# Reading a nanobody interface with a Klebsiella DUF551 protein

The starting design is a nanobody (VHH) modelled against a DUF551 domain-containing protein from Klebsiella. All structures and binding outcomes here come from computation, not measurement.

Target sequence: MPGKWIPVSEQMPVEFEAVIAFDGDQVYGEAMYSSGDGFTIDGYDPCDRVQLQSVTHWMPLPAAPEEVKGE

Starting nanobody: QVQLQESGGGLVQAGGSLKLSCTASGLTLPPSLMGWFRQIARKKREFVASIYDIGRRTNYLDSVKGRFIISRDDAKNTLYLQMNSLKPEDTAVYYCAARVSRSRGSRRRIKDYWGQGTQVTVSS

This is the structural model for those sequences.
Amino acid sequence: MPGKWIPVSEQMPVEFEAVIAFDGDQVYGEAMYSSGDGFTIDGYDPCDRVQLQSVTHWMPLPAAPEEVKGE
Amino acid sequence: QVQLQESGGGLVQAGGSLKLSCTASGLTLPPSLMGWFRQIARKKREFVASIYDIGRRTNYLDSVKGRFIISRDDAKNTLYLQMNSLKPEDTAVYYCAARVSRSRGSRRRIKDYWGQGTQVTVSS
């Protein structure tokens, strides 16, 4: 299901999952989810999280490319 | 200043057990949420388990359910992860995290703190 947006009405991410989030206007490439605080992004100051207020859809972050040289 | 320090990592055979500890210092409020994450080389950090301060609700990564048990001892400001039935796939650096959340007017002020990590290696 790469590139598929998941509506928040269908499914929420697991706790502390890093995701891509959409709030009806902007896409946020590194949001994080928790059931207590919803979707948050990095704030300006270190350690701060800023809540996104109106996330409607999310998707998992993509995995690394499959063709990473074997080691 | 806030510091999280993990301990209890090491080398263990598959099928064995380890118990990780994370001691928090410098917190002015109890964390609303604490958790364990792990990172395997060249992969993104993966959620393992979390525990809330109220009601002690826990959440687990599906692949560790039934094998790992998260707990907190608030008197010692310490978070634990009991890891049983360990598999080579559990090999990773394990990180402790704490979230402090409080209301400021109409918005929540949220801070996340991370430890430095402890290595867990499970040999087959």
């Amino acid at each position: 299901m790469p590139g598929k947006w998941i509506p928040v009405s269908e499914q929420m991410p697991v706790e502390f999952e890093a995701v891509i989030a959409f709030d009806g206007d902007q896409v946020y490439g590194e949001a994080m989810y928790s059931s207590g605080d919803g979707f948050t992004i990095d704030g300006y100051d270190p350690c701060d999280r800023v809540q996104l207020q109106s996330v409607t859809h999310w998707m998992p972050l993509p995995a690394a490319p499959e063709e990473v040289k074997g080691e | 200043q806030v510091q999280l320090q993990e301990s209890g990592g090491g080398l263990v055979q598959a099928g064995g057990s380890l118990k990780l500890s994370c001691t928090a210092s410098g917190l002015t409020l109890p964390p609303s949420l604490m958790g364990w994450f792990r990172q395997i080389a060249r992969k993104k950090r993966e959620f393992v388990a979390s525990i809330y301060d109220i009601g002690r609700r826990t959440n687990y990564l599906d692949s560790v359910k039934g094998r790992f048990i998260i707990s907190r001892d608030d008197a010692k400001n310490t978070l634990y992860l009991q890891m049983n039935s360990l598999k080579p796939e559990d090999t990773a650096v394990y990180y402790c995290a704490a979230r402090v959340s409080r209301s400021r007017g109409s918005r929540r002020r949220i801070k996340d703190y991370w430890g430095q990590g402890t290595q867990v290696t499970v040999s087959s």

Numbering runs sequentially along each chain, with no antibody scheme. The nanobody's Leu33, Phe37, Phe47, Ser50 and Arg99 gather around target Phe16, while Tyr52, Arg57 and Asn59 of CDR2 make polar contacts with target Glu15. CDR3 lies along target residues 47 to 51, held partly by backbone hydrogen bonds. Its Arg99 and Arg108 form salt bridges with target Asp37, Lys111 with target Asp48, and Asp112 with target Arg49.

Each variant mutates the best nanobody so far, called the parent, and is compared with it.

## L33I/R57T/I110F/D112A

What happens when all three CDRs change at once?

Result: Computed binding goes down. The mutations remove the salt bridges from Arg57 to target Glu15 and from Asp112 to target Arg49, and reshape two hydrophobic side chains. The variant cannot be placed reliably, so lost charge pairing is only a possible cause.

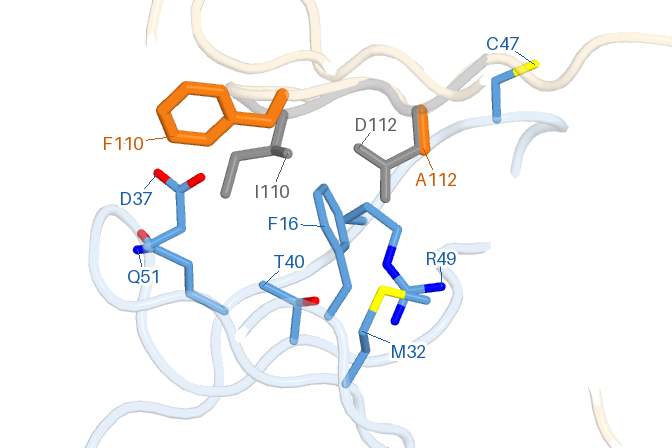
I110F/D112A laid onto the parent's pose, with old side chains gray, new ones orange and target residues, including Asp37 and Arg49, blue. Dashes in these pictures mark polar contacts in a single prediction; the text goes by what most predictions agree on, which may be fewer bonds.

## L33N/R108Y/K111T/Y113L

How does a polar residue in CDR1 fare alongside three CDR3 mutations?

Result: The variant ranks lower. In the parent, Arg108 and Lys111 pair with target Asp37 and Asp48, while Leu33 and Tyr113 rest against target Phe16 and Cys47. The new arrangement is uncertain, but neutral replacements cannot preserve either salt bridge.

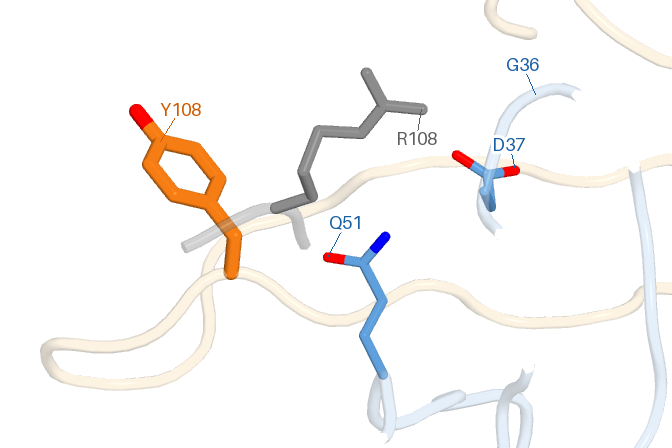
R108Y overlaid on the parent's pose near target Gly36, Asp37 and Gln51.

## R99I/R109Y

What if two CDR3 arginines become isoleucine and tyrosine?

Result: Predicted affinity falls. Isoleucine cannot reproduce Arg99's hydrogen bond to target Ser34 or its salt bridge with target Asp37, while Arg109 has no consistent partner to lose. Without a dependable model of the complex, neither mutation can be singled out.

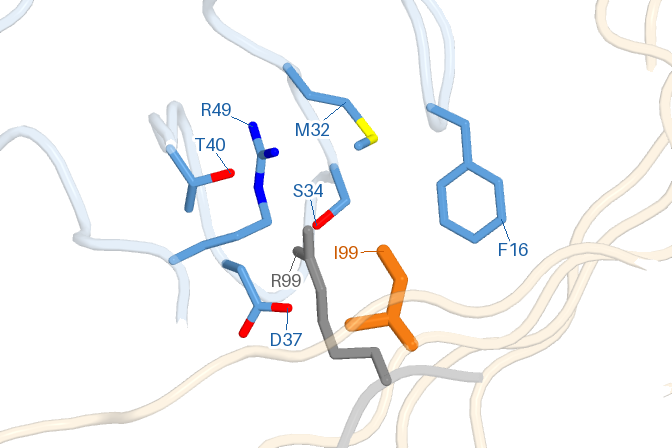
R99I among target Phe16, Ser34, Asp37 and Arg49.

## K111N

How does a neutral amide compare with lysine in CDR3?

Result: The mutation is computed to be unfavorable. Lys111 lies against target Asp48 and forms a salt bridge with it. Asparagine is shorter and uncharged, so although its placement is unresolved, this single change suggests that the charge pair matters.

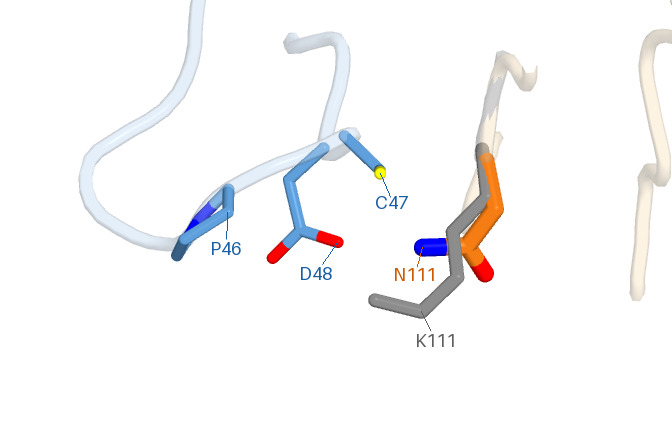
K111N superimposed on the parent's pose beside target Pro46, Cys47 and Asp48.

## S50R/N59Q/R107M/I110L

What follows from two mutations each in CDR2 and CDR3?

Result: Computed binding goes down, and no clear binding mode emerges. The parent's Ser50 touches target Phe16, Asn59 hydrogen-bonds to target Glu15, and Ile110 contacts target Asp37, Arg49 and Gln51; Arg107 has no regular partner. A bulky arginine at 50 might crowd the site, but its effect is not isolated.

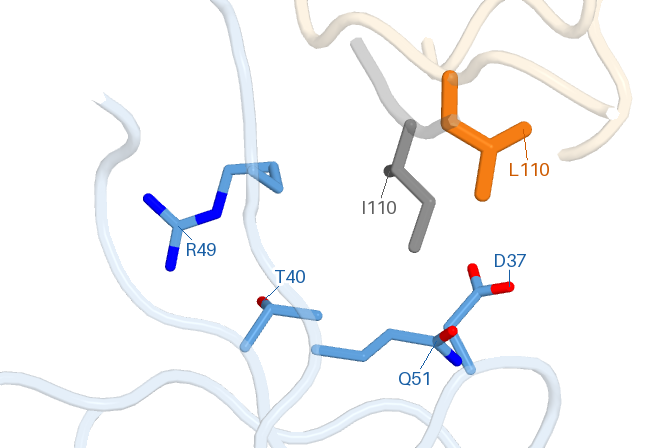
I110L laid onto the parent's pose near target Asp37, Arg49 and Gln51.

## D112G

What does removing an acidic side chain from CDR3 do?

Result: Predicted affinity falls. Asp112 makes a salt bridge with target Arg49 and a backbone hydrogen bond with target Cys47. Glycine removes the charge and adds flexibility, either of which could contribute, though the resulting geometry is uncertain.

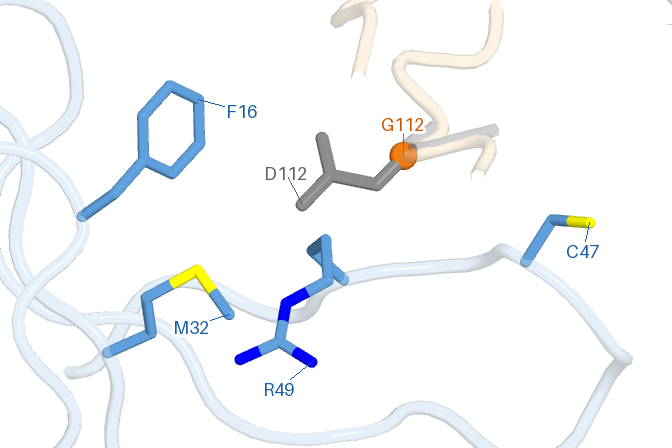
D112G overlaid on the parent's pose by target Cys47 and Arg49.

## L33I/R57T/I110F/D112G

How does the first combination behave with glycine instead of alanine at 112?

Result: It also ranks lower than the parent. The salt bridges to target Glu15 and Arg49 are again impossible, and the nanobody has no well-defined placement. D112G is unfavorable alone, so little can be inferred about its companions.

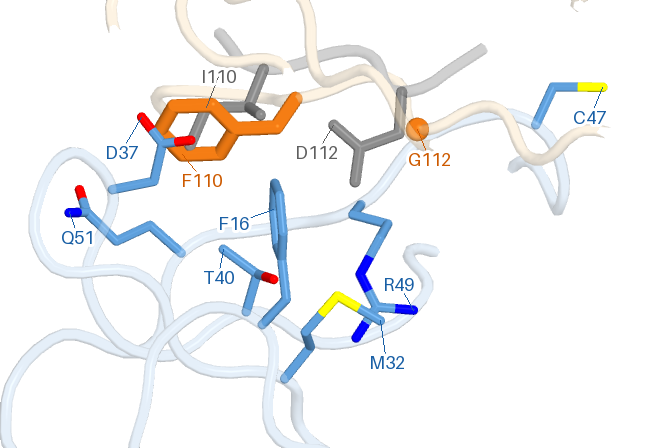
I110F/D112G with target Asp37, Thr40, Cys47 and Arg49.

## I110F/K111S

What if neighboring CDR3 residues become phenylalanine and serine?

Result: The pair is computed to be unfavorable. Serine cannot keep Lys111's salt bridge to target Asp48, echoing K111N. That loss could hide any effect of the larger ring at 110, whose contacts cannot be read reliably here.

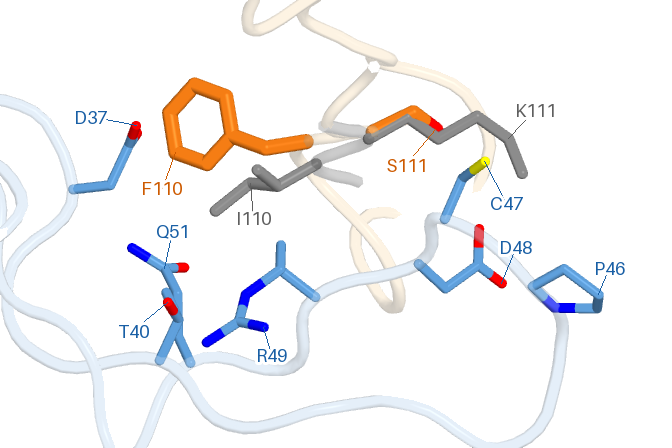
I110F/K111S superimposed on the parent's pose near target Asp37, Asp48 and Arg49.

## L33T

How does a smaller, more polar side chain fare in CDR1?

Result: Computed binding goes up, and L33T is carried forward. Threonine touches target Phe16, as leucine does. Elsewhere, Tyr52 loses its hydrogen bond to the backbone of target Gly36, and Asn59 loses its bond to target Glu15, so the contacts do not explain the gain.

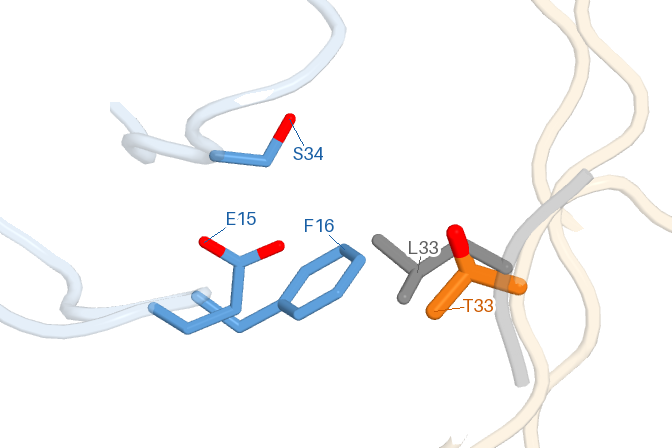
L33T beside target Glu15, Phe16 and Ser34.

## T33R/Y52K/K111N/D112S

What happens when CDR1 and CDR2 gain positive charges while two CDR3 residues turn neutral?

Result: Predicted affinity falls sharply, leaving no trustworthy pose. The salt bridges to target Asp48 and Arg49 are removed, as is the Tyr52 side chain that hydrogen-bonds to target Glu15 and Ser35. Arginine also replaces the small threonine beside target Phe16. Several penalties may add up.

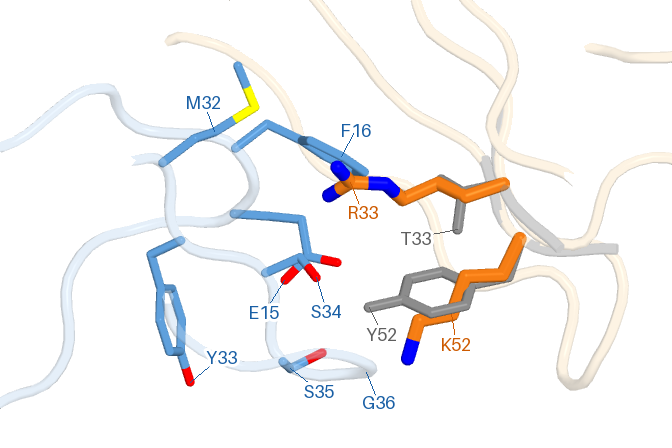
T33R/Y52K laid onto the parent's pose near target Glu15, Phe16 and Ser35.

## R99I/S106D/I110F/K111S

How does a less positive CDR3 fare?

Result: It ranks far lower. Arg99 and Lys111 give up their salt bridges to target Asp37 and Asp48, and Asp106 adds negative charge where serine has no lasting contact. This may suit the acidic patch poorly, but the model is too uncertain to show that or to locate Phe110.

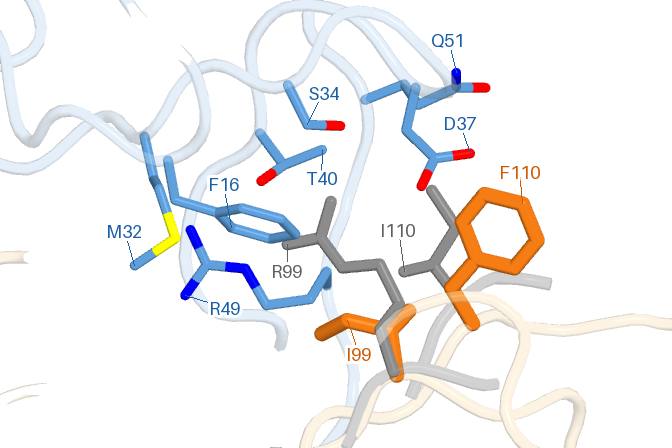
R99I/I110F overlaid on the parent's pose among target Phe16, Asp37 and Arg49.

## T33Q/S50N/R99I/I110F

What if R99I/I110F comes instead with amides in CDR1 and CDR2?

Result: Predicted affinity rises, and all four mutations enter the parent. Gln33 keeps the contact with target Phe16 and adds a hydrogen bond to target Asp37. Position 50 shifts from touching Phe16 to hydrogen-bonding with target Glu15. Ile99 rests against Phe16, giving up arginine's bonds to target Ser34 and Asp37 but also its like-charge approach to target Arg49. Phe110 keeps the backbone bond to Arg49 and contacts target Thr40 in place of Gln51.

Elsewhere, Arg102 gains a salt bridge to target Asp48, while Arg108 loses its own to Asp37. No single mutation earns the credit. Keeping Lys111 may help explain the contrast with the previous variant, although other positions differ too.

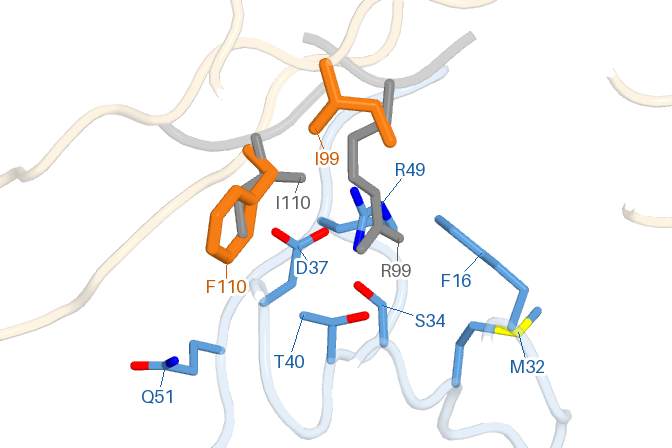
R99I/I110F with target Phe16, Asp37, Thr40 and Arg49.

## R107L

How does leucine compare with arginine in the middle of CDR3?

Result: Computed binding is essentially unchanged, and the parent stays. Arg107 lies against target Val50, whereas leucine only grazes target Gln53. Arg109 also loses its contact with Val50, suggesting that these arginine contacts contribute little overall.

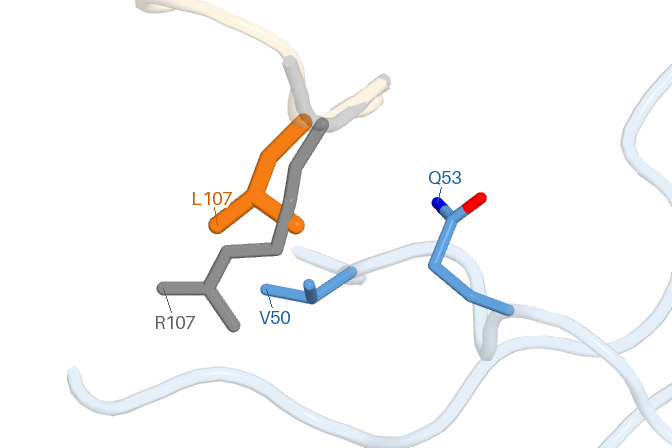
R107L near target Val50 and Gln53.

## R102Y/R109Y

What do two tyrosines do in place of CDR3 arginines?

Result: Computed binding goes up markedly, making this the new parent. Tyr102 replaces a salt bridge to target Asp48 with a hydrogen bond and close packing. Tyr109 spreads over target Pro46, Asp48 and Val50, where arginine reaches only Val50. Lys111 gains packing against Asp48, although the hydrogen bonds from Lys111 and Asp112 to the target backbone disappear. Broader coverage by the rings plausibly explains the gain, which belongs to the pair.

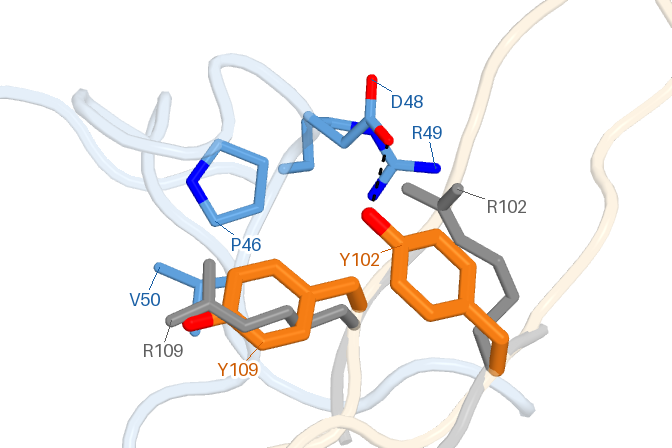
R102Y/R109Y with target Pro46, Asp48 and Val50.

## K111R

What comes of exchanging one positive CDR3 side chain for another?

Result: Predicted affinity holds about level, so lysine is retained. Arginine preserves both the packing and the salt bridge with target Asp48. Together with K111N, this suggests that a long, positive side chain is what counts.

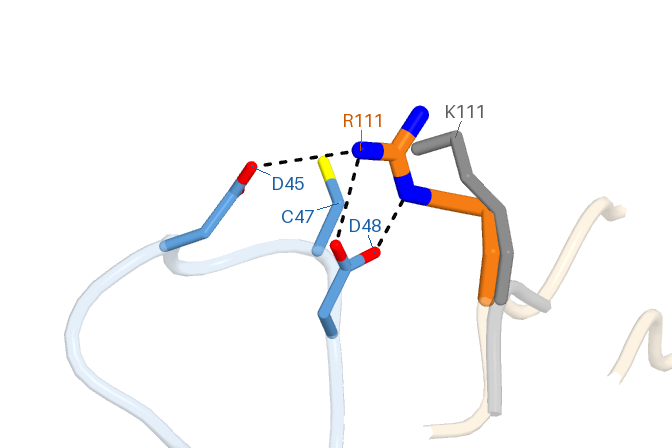
K111R beside target Asp45, Cys47 and Asp48.

## Q33R/R57Q/S106Y/R108F

How do two more CDR3 aromatics fare when CDR1 gains an arginine and CDR2 loses one?

Result: The variant ranks far lower. Arg33 forms a salt bridge with target Asp37 but leaves target Phe16. Gln57 and Tyr106 lose their predecessors' hydrogen bonds to target Ser35 and Gln53, respectively, and Tyr52 loses some contact with target Glu15 and Ser35. Phe108 keeps the contacts with target Gln51. The scattered losses apparently outweigh the new charge pair.

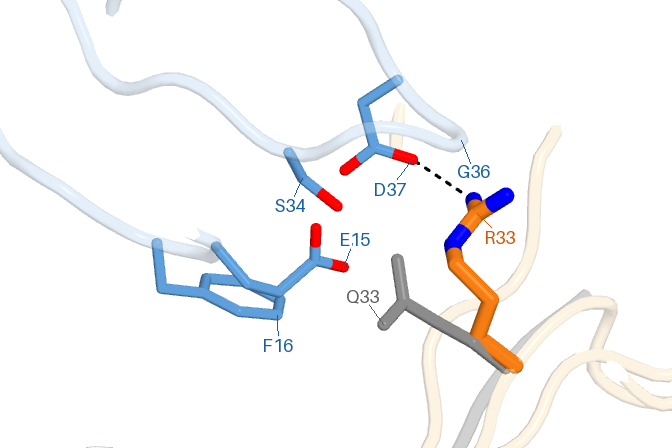
Q33R near target Phe16, Ser34 and Asp37.

## F110R

What if this CDR3 ring gives way to a positive charge?

Result: The mutation is computed to be strongly unfavorable. Phe110 sits against target Asp37, Thr40 and Arg49. Arginine might lose that fit and repel Arg49, though no reliable structure confirms it. The parent keeps phenylalanine.

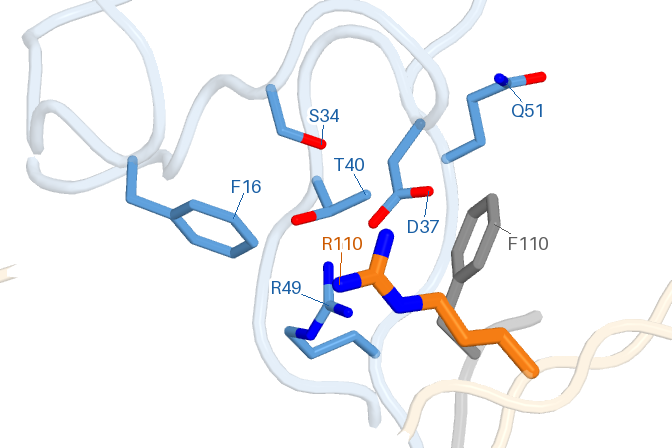
F110R superimposed on the parent's pose among target Asp37, Thr40 and Arg49.

## What this target wants from a binder

The best design carries L33Q/S50N/R99I/R102Y/R109Y/I110F. It ranks far higher than the start, and its interface is predicted with moderate confidence.

Final nanobody: QVQLQESGGGLVQAGGSLKLSCTASGLTLPPSQMGWFRQIARKKREFVANIYDIGRRTNYLDSVKGRFIISRDDAKNTLYLQMNSLKPEDTAVYYCAAIVSYSRGSRRYFKDYWGQGTQVTVSS

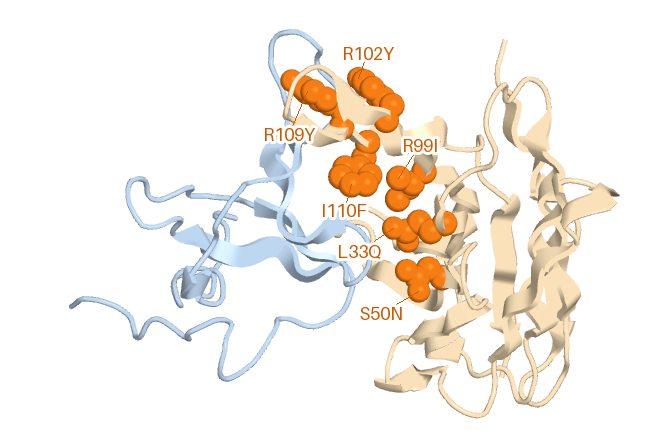
The whole final complex, with the target pale blue, the nanobody pale orange and side chains that differ from the start as orange spheres.

The predictions favor surrounding target Phe16 with nonpolar surface, supplied by framework Phe37 and Phe47 and by Ile99. Gln33 joins this cluster while hydrogen-bonding to target Asp37. Next to it, polar side chains at binder positions 50, 52 and 57 supply hydrogen bonds to the patch around target Glu15 and Ser35.

In CDR3, they favor tyrosines at 102 and 109, introduced together around target Asp48, and phenylalanine over arginine at 110. The backbones of residues 108 and 110 pair with the target strand at Gln51 and Arg49. Lysine or arginine at 111 complements target Asp48, and aspartate at 112 complements target Arg49, while position 107 accepts arginine or leucine.

The predictions argue against neutralizing 111, putting glycine at 112 or placing arginine at 110. Arginine at 33 and replacement of Tyr52 or Arg57 also deserve caution, though that evidence comes only from combined mutations.